A nanobody against a cyclic-phosphate processing Receiver domain-containing protein: mutations at the interface, round by round

The target is a cyclic-phosphate processing Receiver domain-containing protein from Paenibacillaceae; the sequence shown may be one domain of it. The binder is a nanobody, and both chains are numbered sequentially from their first residue, not by an antibody scheme.

Target sequence: MYLFMDDYRPCPPGFKLARDADECLLLLHENPISILSLDYDLGPGQPTGKDVAAAIAGKRLYPREIYLHSSSPEGRRAMYELLYANKPEGVTVHNGPIPEERMREIRKGSER

Starting nanobody, the first reference: QVQLVESGGGLVQAGGSLRLSCAASGRTSLINAMAWFRQAPGKEREFVAAVDDGGSTEYADSVKGRFTISRDNAKNTVFLQMNSLKPEDTAVYYCAARLLPLPLSELRNYSYWGQGTQVTVSS

Backbone model:
């Protein structure tokens, strides 16, 4: 399963959407997630993607790959440093969004 | 999908003691912290005490030295031992849980709530 956490953006084809931090953690706990893409800013008064990253690390909820699609450079760096420092062997943490070519491949796979 | 059930409330004379329990069920391995809040008639819900999964605790100033929060590591249950009760402690007591490692005393950080248990302290 591919998981996309964002409070505003449309869910990319081939992904399951989480609109908030708690939903993201519940989906990570209940499903074998191979790709997670995190945003930092989840709206006013809400936890951030860094808080989700801290919960992933503290509860050992890492998927195989993590991408960070935040437009906030400080938010992205905060998530990256925390996730990378605590990552298990075999996990990849990317300091950026899913590349467009890979998004196209995932979309094609979901249409089959 | 965390469910919380409080018990142990009741009527007690001033100076008495009560012990509240809150049992969590469902996705309890995701819980980062559990807390007690209370709400007296006509007032806003206020923080009482909390404990996180690392064992750190926090108390409201109004209850320090009188109340003790503890947890049963095996059962995902938290307790509130309330000693030296005062009429001002009369309220509905709510158990709350959160999944994220956020500040312990802020009501907005808790996503899961019990139905509450009444505590009445008579003078």
């Amino acid at each position: 399963m591919y998981l996309f956490m964002d409070d505003y953006r449309p869910c990319p084809p081939g992904f399951k959407l989480a609109r908030d931090a708690d939903e993201c953690l519940l989906l990570l706990h209940e499903n074998p997630i191979s790709i997670l893409s995190l945003d930092y800013d989840l709206g006013p008064g809400q936890p951030t993607g860094k808080d989700v990253a801290a919960a992933i690390a503290g509860k050992r909820l890492y998927p195989r790959e993590i991408y960070l699609h935040s437009s906030s450079p400080e938010g992205r760096r905060a998530m990256y440093e925390l996730l990378y420092a605590n990552k298990p062997e075999g996990v990849t943490v990317h300091n950026g969004p899913i590349p467009e070519e890979r998004m196209r491949e995932i979309r094609k796979g979901s249409e089959r | 999908q965390v469910q919380l059930v409080e018990s142990g409330g009741g009527l007690v004379q001033a100076g008495g003691s009560l012990r509240l329990s809150c049992a969590a069920s469902g996705r309890t391995s995701l819980i980062n912290a559990m807390a007690w809040f209370r709400q007296a008639p006509g007032k806003e819900r206020e923080f009482v005490a909390a404990v996180d999964d690392g064992g750190s605790t926090e108390y409201a100033d109004s209850v320090k030295g009188r109340f003790t929060i503890s947890r049963d590591n095996a059962k995902n249950t938290v307790f509130l031992q309330m000693n030296s009760l005062k009429p001002e402690d009369t309220a509905v007591y709510y158990c709350a849980a959160r999944l994220l490692p956020l500040p312990l005393s802020e009501l907005r950080n808790y996503s899961y709530w019990g139905q509450g248990t009444q505590v009445t302290v008579s003078s």

Everything said here about structure and binding comes from computational prediction; nothing has been measured.

1. The first round makes one mutation in the binder's CDR1, Leu30→Ile. It is computed to be unfavorable, so the starting design remains the reference. In that design, Leu30 lies against the target's helical residues Leu26 and His29, a mostly greasy spot. The model does not place Ile30 reliably, so there are no new contacts to compare. Isoleucine is as hydrophobic as leucine and about the same size, differing mainly in where its side chain branches. The contacts leave the result unexplained.

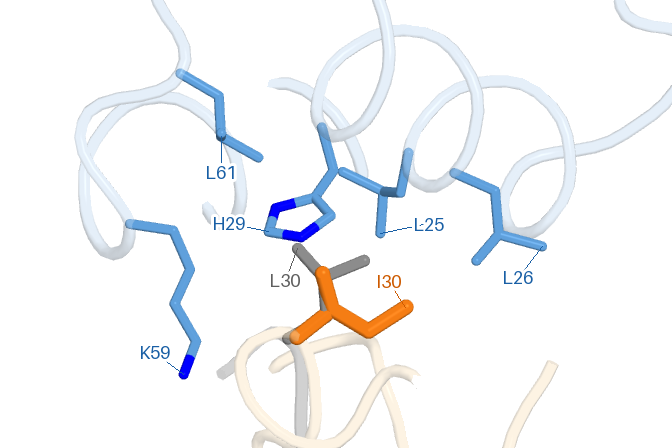
Leu30→Ile, with the old side chain in gray, the new one in orange and the target's residues, including Leu26, His29 and Lys59, in blue. Each close-up shows one of several predicted models, with close polar atoms joined by dashes; the discussion ignores those that don't recur across predictions.

2. Next comes Ser29→His, one position earlier in CDR1. This too is computed to be unfavorable, and the reference is unchanged. The binder's Ser29 hydrogen-bonds to the target's His29, while its backbone bonds to the target's Lys59. The binder's new His29 keeps both bonds and also stacks up against the target's His29. Meanwhile, the binder's Arg27 loses its contact with the target's Leu26. Perhaps the larger side chain disturbs its neighborhood enough to outweigh what it adds.

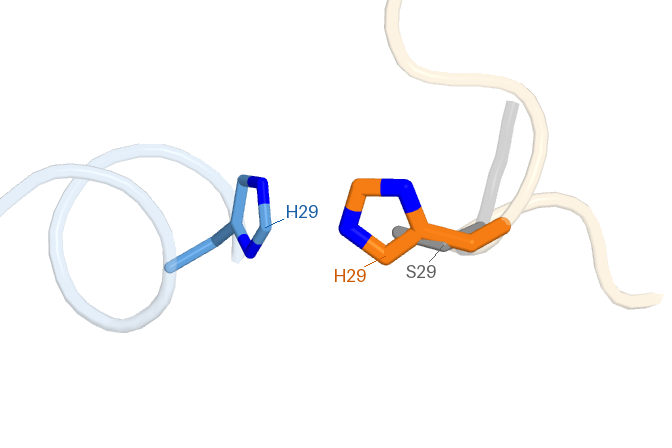
Ser29→His in the binder, shown with the target's His29.

3. The same position is now given a long, charged side chain: Ser29→Arg. The mutation is computed to be neutral, neither favorable nor unfavorable to any clear degree, and the reference keeps its serine. Arg29 preserves the hydrogen bond to the target's His29 and the backbone bond to Lys59. It adds contact with the face of His29 and a side-chain hydrogen bond to the backbone of Lys59. One possible reason the extra contacts bring no gain is that arginine's positive charge sits close to that of Lys59.

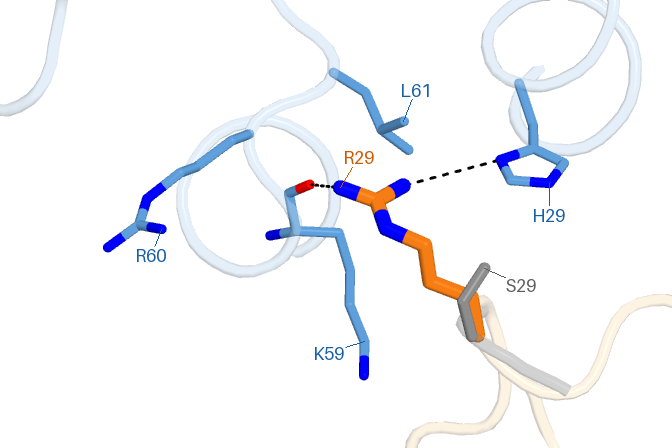
Ser29→Arg in the binder, shown with the target's His29, Lys59, Arg60 and Leu61.

4. Attention returns to CDR1 position 30 with Leu30→Asp. It is computed to be strongly unfavorable, and Leu30 stays in the reference. Leucine covers the target's Leu26 and His29 there; aspartate is given no dependable placement. The likely problem is polarity: a short, negatively charged side chain cannot replace leucine's hydrophobic contact with Leu26.

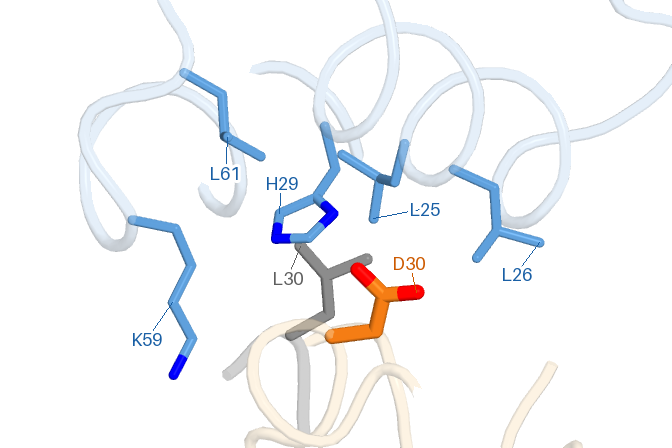
Leu30→Asp, with the variant laid onto the earlier design's pose, near the target's Leu26, His29 and Lys59.

5. Four mutations arrive together: Asn32→Tyr in CDR1, Asp53→Arg in CDR2, and Pro103→Ser plus Leu104→Tyr in CDR3. The set is computed to be strongly unfavorable and is not carried forward. Of the four original residues, only Asp53 has a steady contact with the target, a salt bridge to Lys59. None of the replacements is placed with confidence. Arginine at position 53 would set positive against positive, a plausible contributor, but this round cannot separate its effect from the other three.

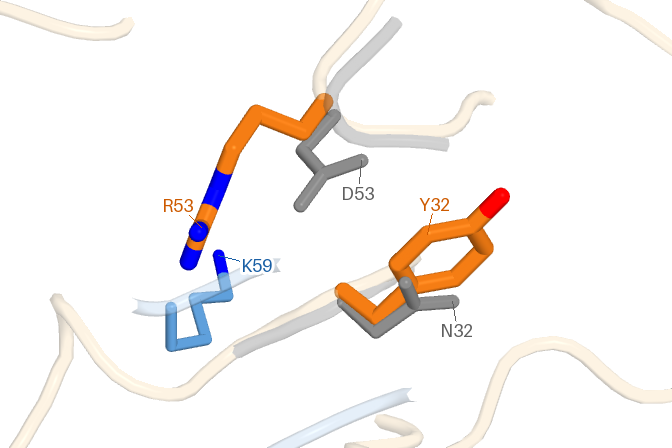
Asp53→Arg and Asn32→Tyr, with the variant laid onto the earlier design's pose, near the target's Lys59.

6. Another group of four follows: Ser29→Thr, Asp53→Tyr, Leu99→Asp and Leu100→Arg, spanning all three CDRs. Together they are computed to be strongly unfavorable, leaving the starting design as the reference. The originals supply the hydrogen bonds near His29 and Lys59, the salt bridge to Lys59, contact with the target's Asp22 from Leu99, and a hydrophobic anchor from Leu100 against Ala21, Leu25, Pro47 and Val52. The new residues have no trustworthy positions. Charged side chains at 99 and 100 probably suit these surroundings poorly, Asp99 in particular facing the like charge of Asp22, though the blame cannot be divided.

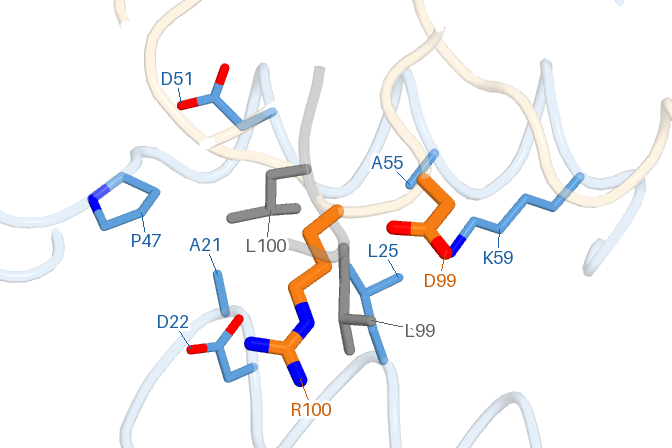
Leu100→Arg and Leu99→Asp, shown with target residues including Asp22, Leu25, Pro47 and Asp51.

7. This round replaces four leucines at once: Leu30→Phe in CDR1 plus Leu99→Arg, Leu100→Trp and Leu102→Tyr in CDR3. The combination is computed to be strongly unfavorable, and all four leucines are retained. Beyond the contacts already described for 30, 99 and 100, Leu102 rests on the target's Pro47 and Asp51. The prediction settles on no placement for any of the new side chains. Three of them are bulky aromatics, and crowding is a reasonable suspicion, but the round does not show which change matters most.

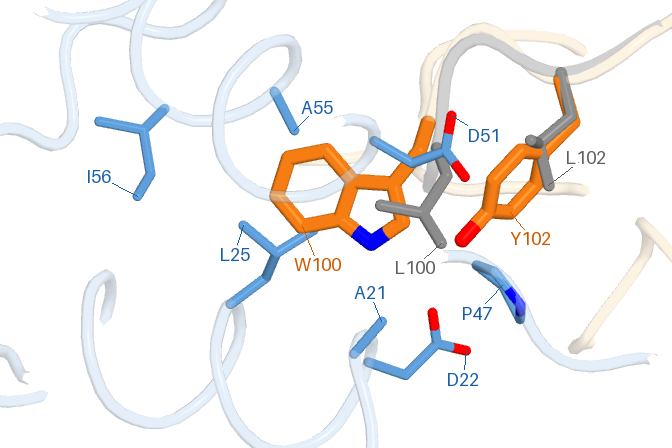
Leu100→Trp and Leu102→Tyr, with the variant laid onto the earlier design's pose, near target residues including Leu25, Pro47 and Asp51.

8. A single CDR3 mutation is tried here, Leu99→Phe. It is computed to be favorable, and the design carrying Phe99 becomes the new reference. Leu99 touches only the target's Asp22, whereas Phe99 reaches across Asp22, Leu25 and Leu26. Its neighbor Leu100 gives up its contact with Leu25 in the process. The larger, aromatic side chain probably pays for that by covering more of the hydrophobic surface formed by the two leucines.

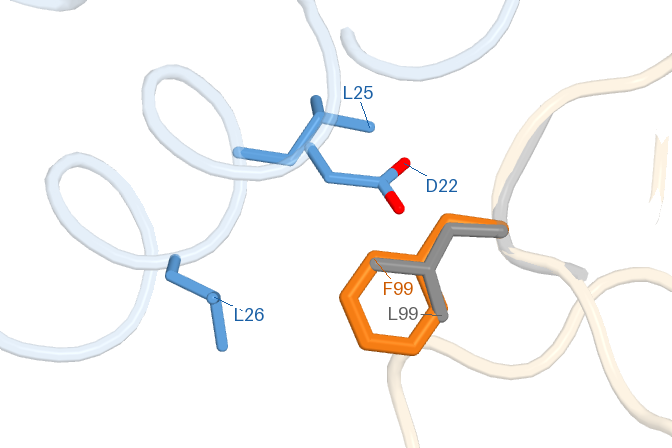
Leu99→Phe, shown with the target's Asp22, Leu25 and Leu26.

9. Leu30→Ile is now repeated, this time beside Phe99. Against this reference it is computed to be strongly unfavorable, so Leu30 stays. The contacts give no hint of why. Ile30 is placed this time and still covers the target's Leu26 and His29, and Leu100 even regains its contact with Leu25. A list of contacts does not capture everything that goes into a prediction, and this round is a clear reminder.

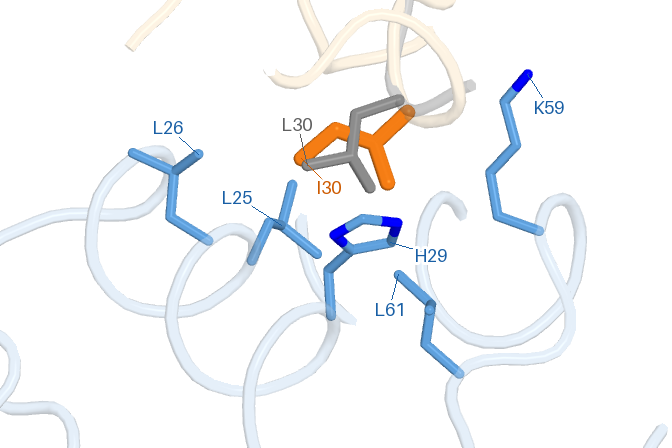
Leu30→Ile, shown with the target's Leu25, Leu26, His29, Lys59 and Leu61.

10. In CDR3, the mutation is Leu100→Phe. It is computed to be strongly unfavorable, and the reference keeps Leu100. That leucine lies against the target's Ala21, Pro47 and Asp51, while the phenylalanine receives no reliable placement. Phenylalanine is hydrophobic too, so greasiness alone is evidently not enough; its greater size and rigid ring may not fit the space that leucine fills.

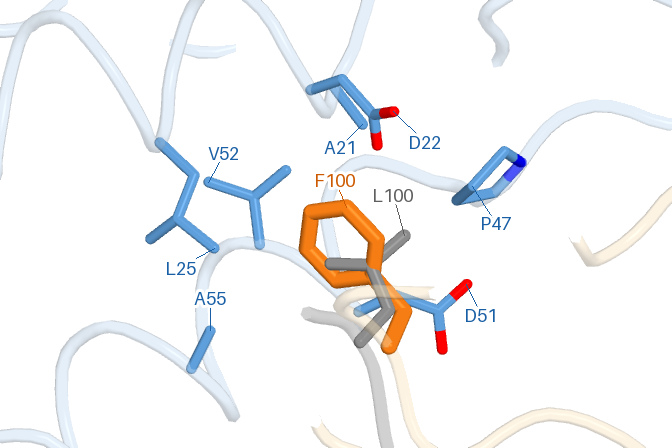
Leu100→Phe, shown with target residues including Ala21, Leu25, Pro47, Asp51 and Val52.

11. Four mutations are combined: Asn32→Tyr, Gly54→Asp, Phe99→Leu and Ser111→Ala. The result is computed to be strongly unfavorable, and the Phe99 design remains the reference. Asn32 only grazes the target's Lys59, and Gly54 makes no steady contact. Phe99 covers Asp22, Leu25 and Leu26, and Ser111, late in CDR3, hydrogen-bonds to Asp22. No replacement is confidently placed. Alanine lacks the hydroxyl needed for Ser111's bond, and Leu99 is the smaller side chain already surpassed in round 8, so both may contribute, in shares that remain unknown.

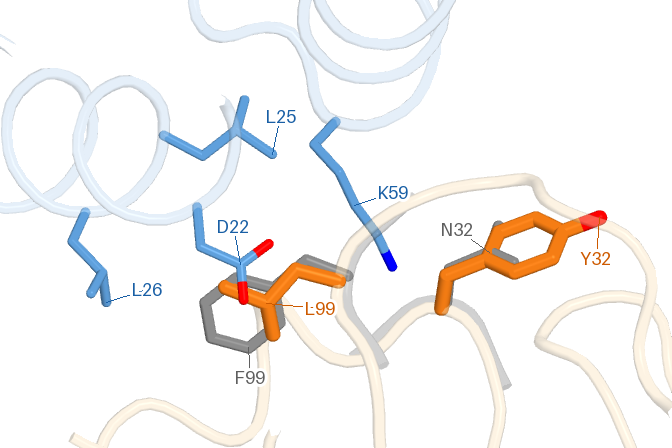
Phe99→Leu and Asn32→Tyr, shown with the target's Asp22, Leu25, Leu26 and Lys59.

12. Position 100 is tested again, with Leu100→Thr. This is computed to be strongly unfavorable, and the leucine is kept. The reference has Leu100 against the target's Ala21, Pro47 and Asp51; the model finds no dependable position for Thr100. Threonine is shorter and partly polar, so it probably fills the hydrophobic site less well.

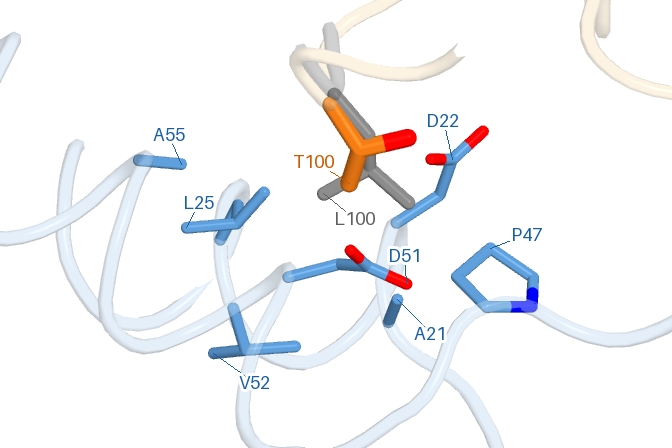
Leu100→Thr, shown with target residues including Ala21, Leu25, Pro47, Asp51 and Val52.

13. The CDR2 mutation Asp53→Ser is made alone. It is computed to be strongly unfavorable, and Asp53 remains in the reference. Aspartate forms a salt bridge with the target's Lys59, and Ser53 is not reliably placed. Serine is polar but uncharged, so it cannot form that salt bridge, the likeliest reason for the loss.

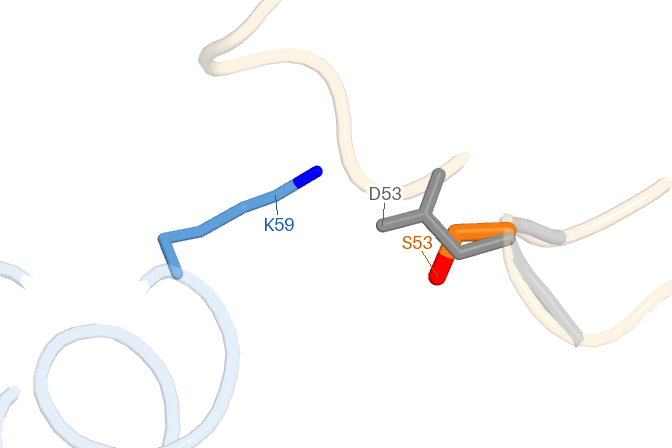
Asp53→Ser, with the variant laid onto the earlier design's pose, near the target's Lys59.

14. The same residue is changed to a hydrophobic one, Asp53→Leu. Once more the mutation is computed to be strongly unfavorable, and the reference does not move. Leucine is larger than serine but equally unable to answer the positive charge of the target's Lys59, and it too lacks a confident placement. The two single mutations agree with each other: what seems to matter here is the negative charge.

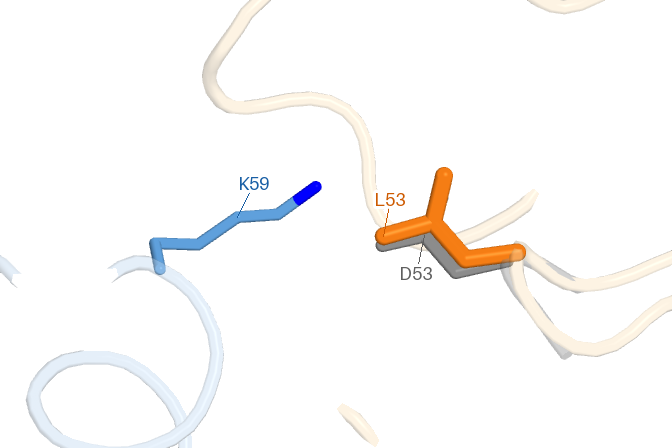
Asp53→Leu, with the variant laid onto the earlier design's pose, near the target's Lys59.

15. Back in CDR1, Leu30→Tyr puts an aromatic ring where leucine meets the target's Leu26 and His29. It is computed to be strongly unfavorable, so Leu30 is retained. Tyr30 has no settled position in the model. Its ring is bulkier than leucine and carries a polar hydroxyl, and either feature could make it a poor match for this site.

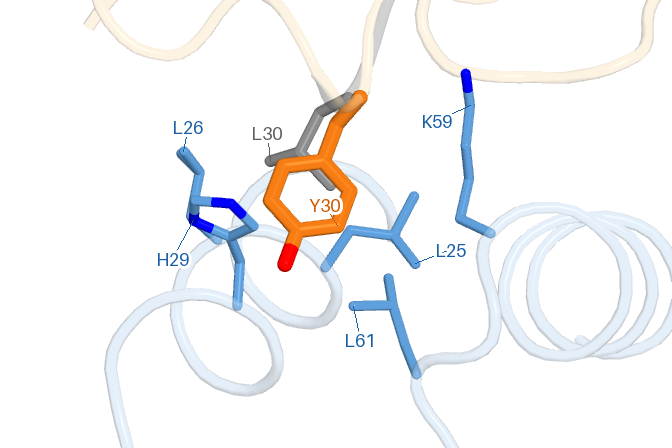
Leu30→Tyr, with the variant laid onto the earlier design's pose, near the target's Leu25, Leu26, His29, Lys59 and Leu61.

16. The mutations this time are Ser29→Asn, Leu30→Lys, Leu100→Phe and Pro101→Val. As a set they are computed to be strongly unfavorable, and none is carried forward. Ser29, Leu30 and Leu100 hold the contacts already described, while Pro101 lightly brushes the target's Asp51, Ala54 and Ala55. The new side chains are all without reliable placements. Leu100→Phe had the same large effect by itself in round 10, so it could account for much of this result; the other three remain unresolved.

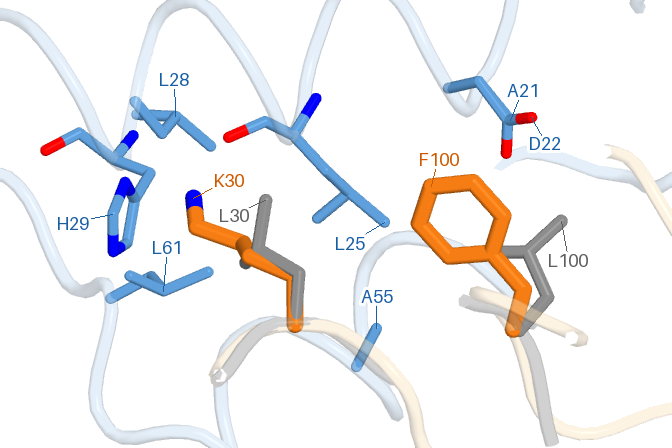
Leu100→Phe and Leu30→Lys, with the variant laid onto the earlier design's pose, near target residues including Leu25, His29, Ala55 and Leu61.

17. A single mutation near the start of CDR1 is next, Arg27→Pro. It is computed to be favorable, and the design with Pro27 and Phe99 becomes the new reference. Arg27 touches the target's Leu26 and forms a salt bridge with its Glu30. Pro27 keeps the contact with Leu26 and gives up the salt bridge, so the contact list alone would not have suggested a gain. One possible explanation is that proline's rigidity helps hold the loop in a suitable shape.

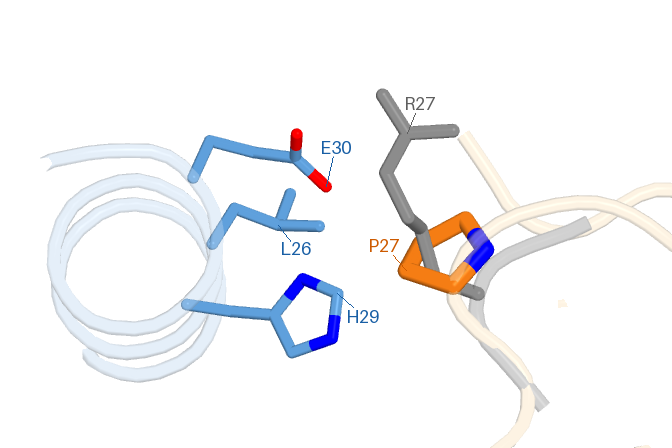
Arg27→Pro, shown with the target's Leu26, His29 and Glu30.

18. This round joins Leu30→Ile in CDR1 with Arg98→Asn, Leu107→Glu and Tyr112→Phe in CDR3. The combination is computed to be favorable and becomes the reference. Leu30 covers the target's Leu26, His29 and Leu61; Ile30 keeps all three and adds Leu25. Positions 98 and 107 have no steady target contact before or after. Phe112 has no hydroxyl, so Tyr112's hydrogen bond to Asp22 disappears, leaving only a light touch. Elsewhere, Leu100 gains Leu25 and Pro101 gains Ala54. The added hydrophobic contact may help, but no single mutation can be credited, least of all Leu30→Ile, which was unfavorable alone in two earlier references.

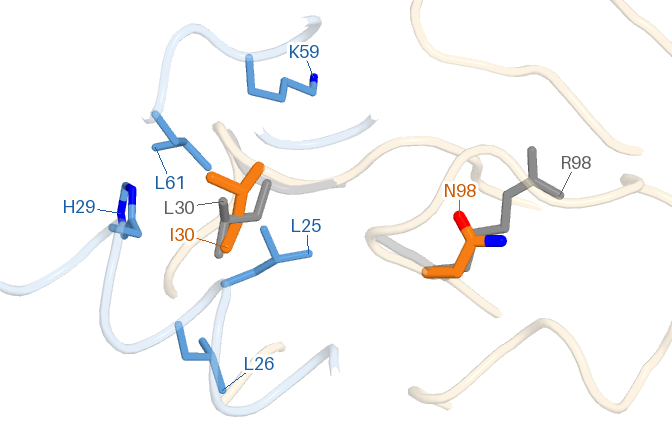
Leu30→Ile and Arg98→Asn, shown with the target's Leu25, Leu26, His29, Lys59 and Leu61.

The last reference is the best design overall, computed to be strongly favorable relative to the starting nanobody. It carries Arg27→Pro, Leu30→Ile, Arg98→Asn, Leu99→Phe, Leu107→Glu and Tyr112→Phe.

Final design: QVQLVESGGGLVQAGGSLRLSCAASGPTSIINAMAWFRQAPGKEREFVAAVDDGGSTEYADSVKGRFTISRDNAKNTVFLQMNSLKPEDTAVYYCAANFLPLPLSEERNYSFWGQGTQVTVSS

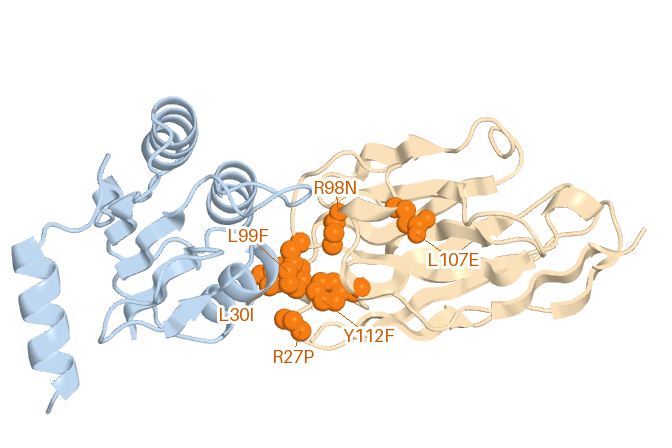
The whole final complex, with the target in pale blue, the binder in pale orange and the side chains that differ from the start as orange spheres.

What this target wants from a binder

The predictions favor a hydrophobic CDR3 flanked by a precisely placed negative charge. At binder position 99, phenylalanine is preferred to leucine, spreading over the target's Asp22, Leu25 and Leu26. Position 100 is stricter: it favors leucine, against Ala21, Leu25, Pro47, Asp51 and Val52, while phenylalanine and threonine are each strongly unfavorable alone. Leu102, against Asp51, and Ser111, bonded to Asp22, are worth keeping, though each was replaced only alongside other mutations.

In CDR2, Asp53 should stay. Its salt bridge with the target's Lys59 is lost with either serine or leucine, and both are strongly unfavorable.

CDR1 calls for a compact aliphatic residue at position 30, beside Leu26 and His29. Aspartate and tyrosine are poor choices there. Isoleucine depends on context: unfavorable alone, yet present in the favorable final combination. Position 29 gains nothing clear from a larger side chain, since arginine is neutral and histidine unfavorable. The backbones of Ser29 and Ile31 both bond to Lys59, so the loop's shape deserves protection. At position 27, proline is favored over arginine despite the lost salt bridge.

The predictions therefore advise against putting charge or extra bulk into the leucine sites at 30 and 100, and against removing the charge at 53. They also caution against judging a mutation by its number of contacts: some that kept or added contacts were unfavorable, and one that gave up a salt bridge was favorable.